# Side-chain changes in a nanobody designed against a flavin reductase

The target was a flavin reductase from Chloroflexota.

Target sequence: MSRETALDQRLFRDVAGCFATGVTVATLNVDGEFRGMTANAFTSLSLDPPLVLLCVARTASAHDFFERADAFGVNILAEDQRPLSVLFAAHGPLEQPMGGVPFREGELGSPLLEGALAFVEARIVERYQGGDHTILVGEVVDLGYSGSGKAPLLFFSGRYRHMGDEVEA

Starting nanobody, numbered sequentially along the chain: QVQLQESGGGLVQPGGSLRLSCAASGFDFERYIMYWVRQAPEKGLEWVSTIEPGDGRTYYKDSVKGRFTVSRDNAKNTLYLQMNSLKPEDAAQYYCATPDYNSPEIAYRGQGTQVTVSS

Co-folded model of the target and the binder:
């Protein structure tokens, strides 16, 4: 009997996809050149010091930007911002800064997208190798939360989803 | 293991048409967003089109809207790009791509197929 000698990557992706997430656009400013990258491999890491974590695939077109950056923004998307997720998922050159999406520069120069549900801006303090990804640890220097009342954009099993009704007791 | 293989590129005159195909394996193709991206010599990777799973919603870079049509055949695990009214600026290496394991971001792409547009 032959056992599969490595974990089935298809099954791994399917199982990991059962962990529903929000959607972010990670944003960079490297010497005045702006980039955005759709990501959901984001988590809060620590309160003291205030740290967040972001994983970037080594094959991602934005990966070289992350290697040169010293800061990043994380823009947590609202339910009506699916088009922003689509725009930044492909990570192409853009004719206008951030593809014409309204933004402001944060304290460290990172683009912070207008209309996002929330944002974090962090200074990169560590980089680690995580297999086919680079793990970035950022120390939070600024953050904010929209008062819009909008629900988050969700991603589950390869599909964008909207938040459903509150779970009954 | 995720594998993507593009085909159907070639030399075409301006105004001509090509149909690209992308054979996918190593993941549950019908559940995932698929992308077409392209890269011209000495240029960065450029997004061309997206097709979502389920309802099959499509998105296009403005410069290709009305000329390119992305489609998928889930029974054959194949992604297509019909390219009509080709222009010299469309010449590039074309790649299909799929997201990371739980993210809509591009993580995997094939080796590409060359589209050349010349008179």
């Amino acid at each position: 009997m032959s056992r599969e000698t490595a974990l089935d990557q298809r099954l791994f992706r399917d199982v990991a996809g059962c962990f529903a997430t929000g959607v972010t656009v990670a944003t960079l400013n490297v010497d005045g050149e702006f980039r955005g990258m759709t990501a959901n491999a984001f988590t809060s890491l620590s309160l003291d010091p205030p740290l967040v974590l972001l994983c970037v695939a080594r094959t991602a077109s934005a990966h070289d930007f992350f290697e040169r950056a010293d800061a990043f923004g994380v823009n947590i998307l609202a339910e009506d911002q699916r088009p922003l997720s689509v725009l930044f998922a492909a990570h192409g050159p853009l004719e206008q800064p951030m593809g014409g999406v309204p933004f402001r520069e944060g304290e460290l120069g990172s683009p912070l997208l207008e209309g996002a549900l929330a944002f974090v801006e962090a200074r990169i303090v560590e980089r680690y190798q995580g297999g086919d990804h680079t793990i970035l640890v950022g120390e939070v220097v600024d953050l904010g939360y929209s008062g819009s009342g909008k629900a988050p954009l969700l991603f589950f099993s390869g599909r964008y989803r909207h938040m459903g009704d509150e779970v009954e007791a | 293991q995720v594998q993507l293989q593009e085909s159907g590129g070639g030399l075409v005159q301006p105004g001509g048409s090509l149909r690209l195909s992308c054979a996918a394996s190593g993941f549950d193709f019908e559940r995932y967003i698929m992308y077409w991206v392209r890269q011209a010599p000495e240029k960065g990777l450029e997004w061309v089109s997206t097709i979502e799973p389920g309802d099959g919603r499509t998105y296009y870079k403005d410069s290709v809207k009305g000329r390119f049509t992305v489609s998928r055949d889930n029974a054959k695990n194949t992604l297509y790009l019909q390219m009509n009214s080709l222009k010299p600026e469309d010449a590039a290496q074309y790649y299909c791509a799929t997201p990371d394991y739980n993210s809509p971001e591009i993580a995997y792409r094939g080796q590409g197929t060359q589209v050349t547009v010349s008179s």

Every structure and outcome here came from computational prediction, and none was measured in an experiment.

## Round 1: R57P

The first change was R57P, and predicted binding held. The binder's R57, in CDR2, had sat close to the target's R82, putting two positive charges together. Proline removed that pairing and only grazed R82. Since nothing much was gained, the repulsion had probably cost little, and the starting design remained the current lead.

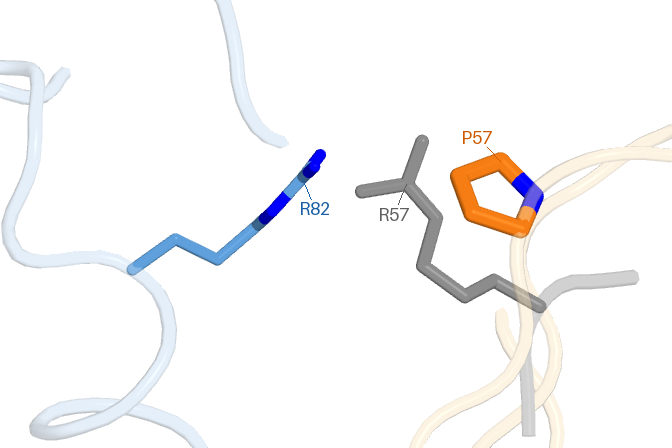
R57P beside the target's R82, with the old side chain in gray, the new one in orange and the target in blue. Throughout, dashed lines are the polar contacts of just the one model drawn; a bond that most other predictions lack is treated as absent in the text.

## Round 2: G26Y+Y32T+N102V+P104E

In predicted binding, the G26Y+Y32T+N102V+P104E variant was impaired. In the binder's CDR1, G26 had brushed the target's R10, while Y32 had hydrogen-bonded to D14 and rested on G158. In CDR3, N102 had lain against the target's A16 and G17 and made hydrogen bonds with F19 and N40, and P104 had covered T38, F155 and Y160.

The variant could not be placed reliably, so there were no new contacts to read. Putting glutamate against an aromatic patch looked costly to me, but any of the four changes could have been responsible. None was kept.

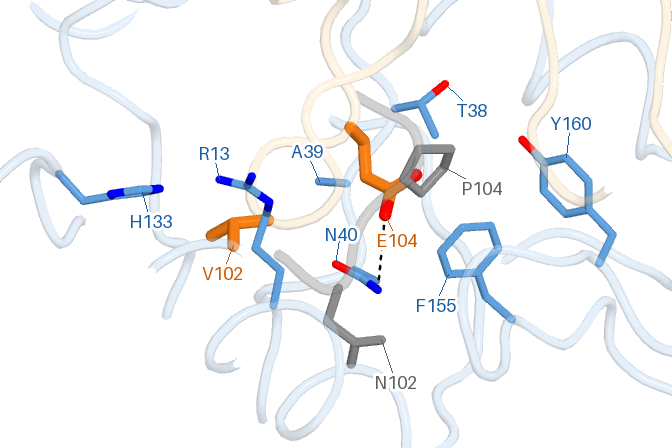
P104E and N102V, with target residues including T38, N40, F155 and Y160.

## Round 3: P53K

With P53K, the binder's modelled hold on the target loosened. P53, in CDR2, had leaned against the target's R159, and the lysine variant had no trustworthy placement. A long, positive side chain beside an arginine could have suffered from its charge, its size or both. Proline stayed.

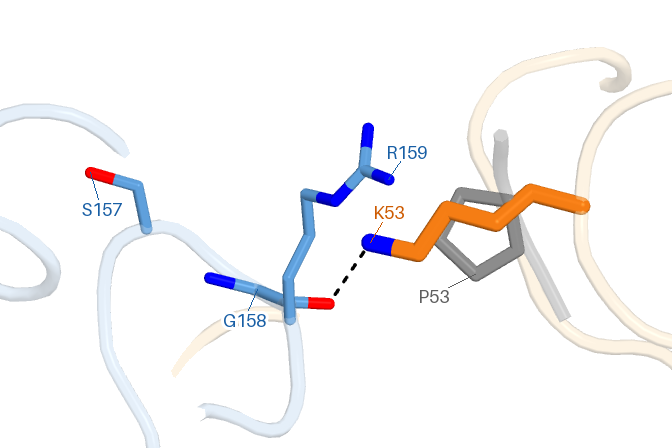
P53K near the target's S157, G158 and R159.

## Round 4: E30P+R31K+R57E+N102D

I'd call E30P+R31K+R57E+N102D neutral for predicted binding. In CDR1, position 30 had no consistent contact before or after, and position 31 merely skimmed the target around G158. In CDR2, E57 offered an opposite charge to the target's R82 but hardly reached it.

In CDR3, D102 kept the contact with the target's A16 and its own backbone hydrogen bond to N40, lost G17 and the bond to F19, and picked up R13. The asparagine's particular contacts thus seemed dispensable, at least in this combination. The current lead did not change.

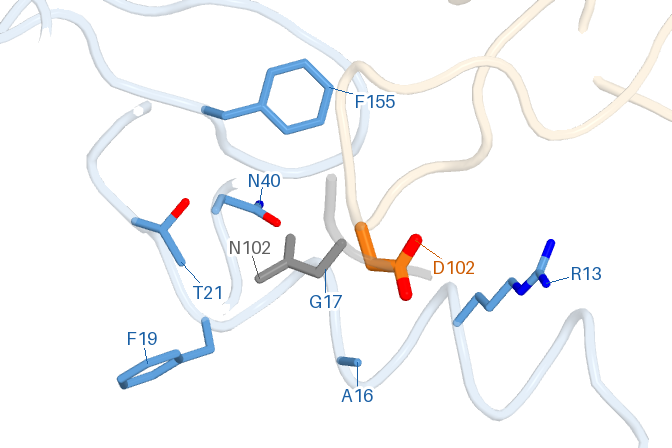
N102D among target residues including R13, A16, G17, F19 and N40.

## Round 5: P53A

Next came P53A, and computed binding stayed about level. Alanine lay against the target's R159 just as proline had, suggesting that a small nonpolar side chain sufficed at this CDR2 position without the ring. The change was not carried forward.

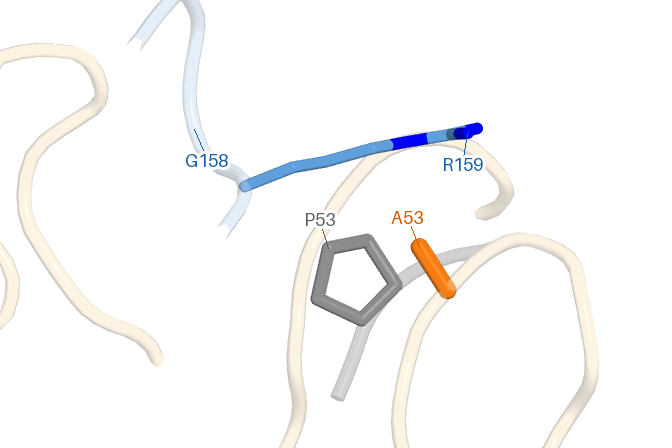
P53A next to the target's G158 and R159.

## Round 6: T50L+R57P+P99S+Y101L

As far as modelled binding went, the T50L+R57P+P99S+Y101L variant was improved. In CDR2, L50 met the target's V86 as threonine had, and P57 made no lasting contact. In CDR3, P99 had made a backbone hydrogen bond to the target's R13, whereas S99 only brushed F155.

The binder's Y101 had rested on the target's F12 and R13. Leucine instead settled against D14, S157 and G158, with a backbone-to-backbone hydrogen bond to G158. The binder's framework residue L45 gained a similar bond to the target's P93.

I suspected that the new seating of CDR3 mattered, although only R57P had been tried alone, to little effect. All four changes went into the current lead.

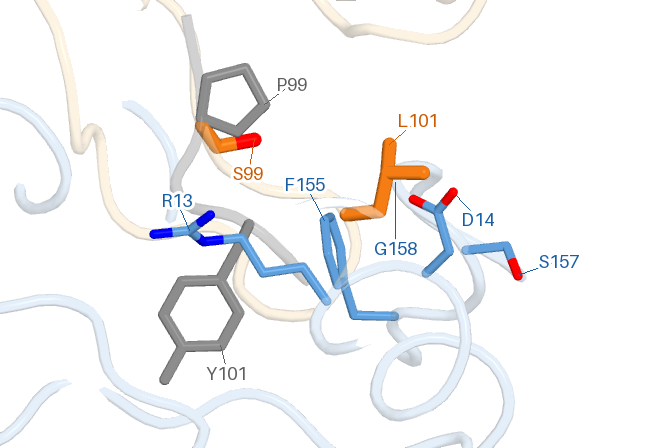
Y101L and P99S, with the old binder laid onto the new pose, near the target's R13, D14, F155, S157 and G158.

## Round 7: P53E

With P53E, the predicted grip on the target weakened. Glutamate preserved this CDR2 position's packing against the target's R159 and even added a salt bridge to it, so the contacts did not explain the loss. Lysine had also done worse here while alanine had been tolerated, which pointed to a dislike of long, charged side chains of either sign. The current lead kept P53.

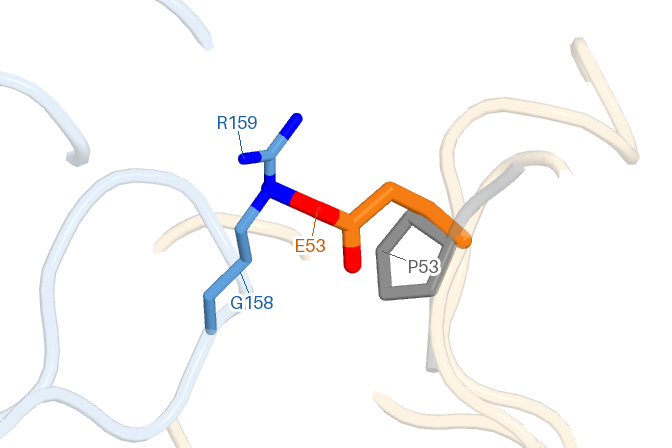
P53E alongside the target's G158 and R159.

## Round 8: S103V

I'd count S103V a loser for predicted binding. S103, in CDR3, had made only glancing contact with the target's N40 and F155. Valine pressed against N40, while the backbone bond between the binder's L45 and the target's P93 disappeared. The branched side chain may have nudged the binder enough to be felt elsewhere, and it was dropped.

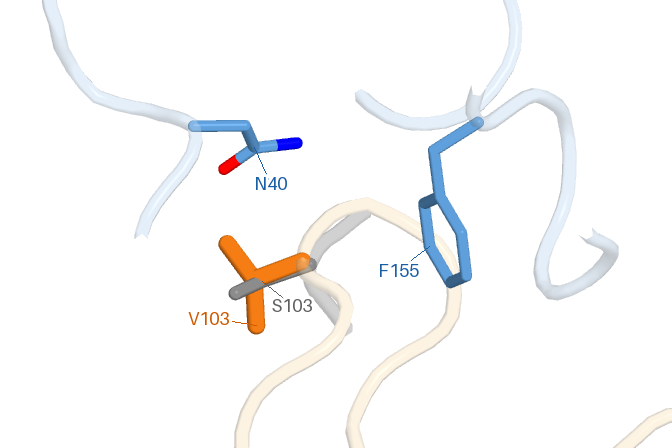
S103V with the target's N40 and F155.

## Round 9: S103P

For S103P, the prediction was that binding worsened. Where serine had touched lightly, proline packed against the target's F155 and made a backbone hydrogen bond to N40, and the binder shifted. Its D28, Y32 and Y35 gained contacts with the target's R10, R13 and A89, respectively. However, its I33 left the target's Y160, and its L45 lost both A90 and P93.

Proline's rigid ring may have imposed a less favorable seating overall. Serine was retained.

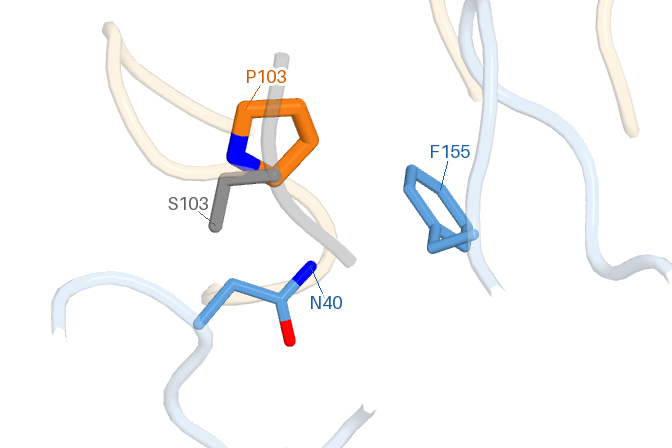
S103P beside the target's N40 and F155.

## Round 10: L50T

In computed binding, the L50T variant was improved. This restored the original CDR2 threonine, and both side chains lay against the target's V86, so the differences appeared elsewhere. The binder's R31 gained a hydrogen bond to the target's S157, and its I33 and Y35 came to rest on F155 and A89. Its framework gave up a salt bridge from K43 to the target's E95, along with L45's contacts to A90 and P93.

Perhaps the smaller threonine let the binder settle more comfortably. The result also suggested that leucine had not driven the gain in round 6. This variant became the current lead, carrying R57P+P99S+Y101L.

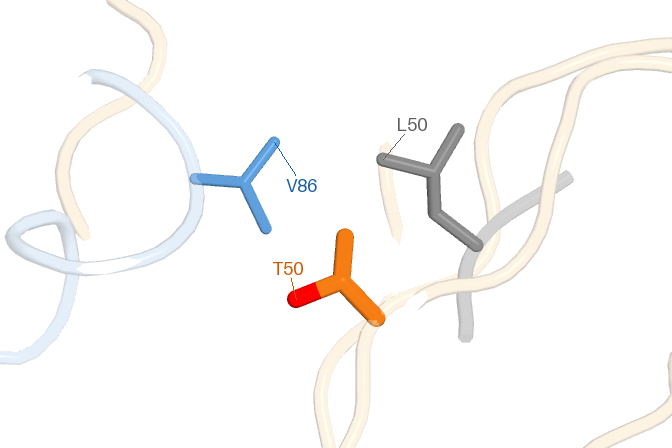
L50T next to the target's V86.

## Round 11: S103H

With S103H, the binder's modelled hold loosened sharply. In the current lead, S103 sat against the target's N40. Histidine hydrogen-bonded to N40, and its CDR3 neighbors P104 and I106 gained contacts with the target's N40 and H91. But the binder's R31 and L101 both lost their hydrogen bonds to the target's S157, and its E105 came away from H91.

My reading was that making room for the ring disturbed the fit around S157. The change was discarded.

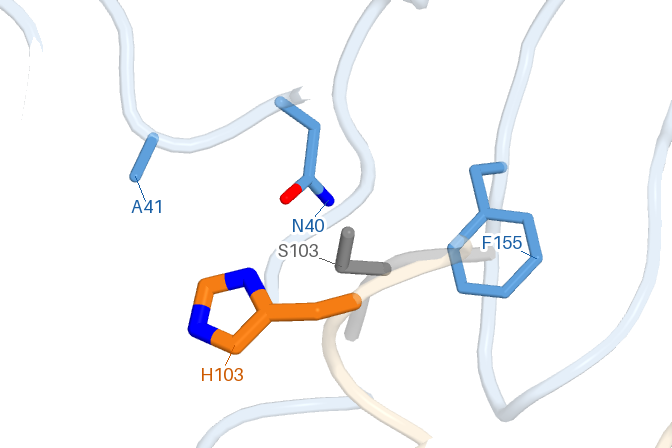
S103H with the target's N40, A41 and F155.

## Round 12: L101V

I'd call L101V a heavy loser for predicted binding. L101, in CDR3, had packed against the target's S157 and G158 and bonded to both, backbone to backbone. Valine kept G158, lost S157 and now touched R13 and D14. The binder's S103 also left the target's N40, and a new hydrogen bond from its Y108 to the target's R13 did not compensate.

Valine is shorter and branches closer to the main chain, which may have made the backbone pairing harder to maintain. Leucine stayed.

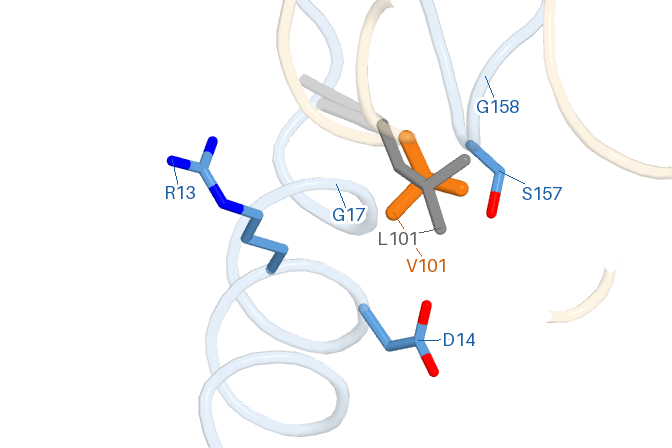
L101V among the target's R13, D14, G17, S157 and G158.

## Round 13: Y35L

The change here was Y35L, and predicted binding improved. Y35, at the end of CDR1, had rested on the target's A89. Leucine made no persistent contact, but the binder's framework residue W47 now reached the target's A90. Trimming the tyrosine plausibly let this face of the nanobody fit more closely against a stretch of small target side chains. Y35L joined the current lead.

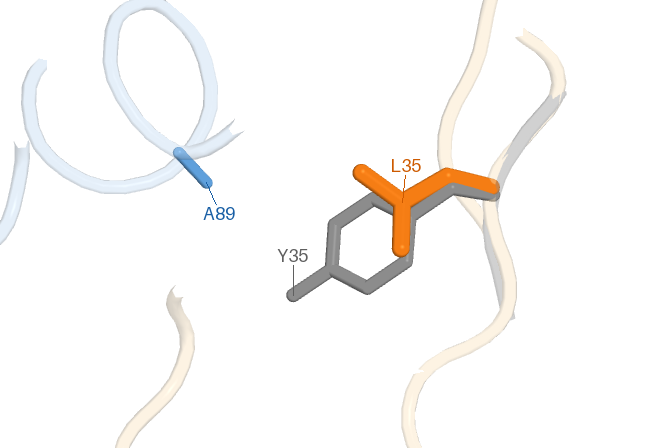
Y35L near the target's A89.

## Round 14: E52F

In modelled binding, the E52F variant was severely impaired. E52, in CDR2, had formed a salt bridge with the target's R82 and lain against Y160. With phenylalanine, no dependable arrangement of the complex emerged. Loss of the charge pairing was the likeliest cause, though the ring's bulk could have contributed. Glutamate was kept.

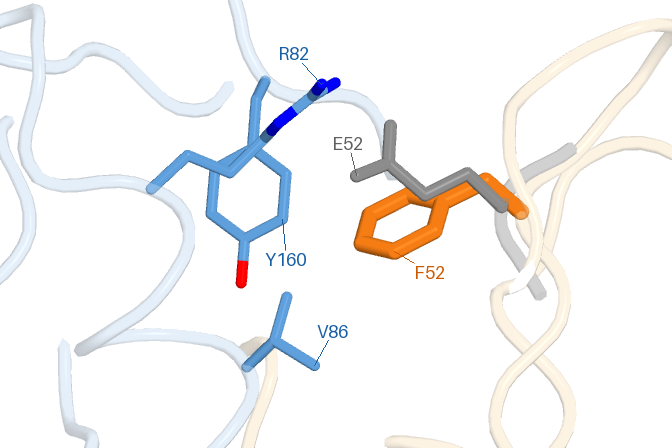
E52F with the target's R82, V86 and Y160.

## Round 15: I33V+P53S+D100T+S103R

With I33V+P53S+D100T+S103R, the predicted hold on the target became much looser. In CDR1, I33 had packed against the target's F155, whereas valine only grazed G158. In CDR2, serine at 53 exchanged packing for a hydrogen bond with the target's R159. In CDR3, position 100 stayed against the target's R13, and arginine at 103 traded N40 for a hydrogen bond to H133.

Elsewhere, the binder's K43, Y59 and P104 gained contacts with the target's E95, R82 and N40. Its G26 lost hydrogen bonds to the target's R10 and R13, and its R31 lost the bond to S157. Earlier rounds made me suspect S103R, but its share could not be separated, and all four changes were dropped.

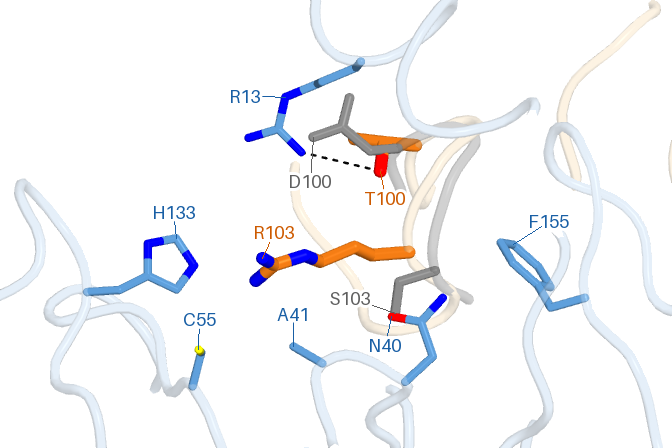
S103R and D100T, with target residues including R13, N40, H133 and F155.

## The best design

The best design was the one from round 13, carrying Y35L+R57P+P99S+Y101L. It was predicted to bind far better than the starting nanobody, and its interface was modelled with confidence.

Final sequence: QVQLQESGGGLVQPGGSLRLSCAASGFDFERYIMLWVRQAPEKGLEWVSTIEPGDGPTYYKDSVKGRFTVSRDNAKNTLYLQMNSLKPEDAAQYYCATSDLNSPEIAYRGQGTQVTVSS

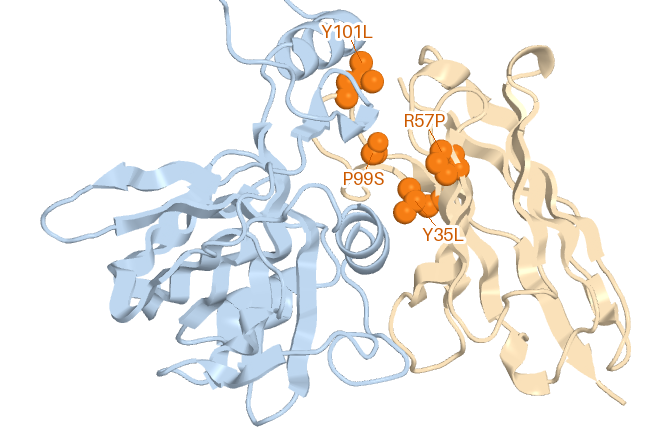
The whole final complex, with the target in pale blue, the binder in pale orange and the side chains that differ from the start as orange spheres.

## What this target wanted from a binder

The predictions favored a CDR3 fitted closely to the target's F155 to Y160 segment and to N40. Leucine at binder position 101 supported backbone pairing with the target's S157 and G158, and valine was a poor substitute. Position 103 did best as a small serine. The binder's P104 and I33 supplied nonpolar packing against the target's F155, although neither was changed alone.

In CDR2, the predictions favored an acidic E52 facing the target's R82, threonine over leucine at 50 against V86, and a compact proline or alanine at 53 against R159. Binder position 57 was tolerant. At 35, leucine was preferred to tyrosine, with the binder's W47 lying across the target's V86, L87 and A90. In the final model, CDR1 added polar contacts through G26, R31 and Y32 to the target's R10, R13, D14 and S157.

The predictions argued against larger side chains at binder position 103, long charged ones at 53, and an aromatic ring in place of E52. A new hydrogen bond or salt bridge was no guarantee of better predicted binding, and each had to be weighed against what happened across the rest of the interface.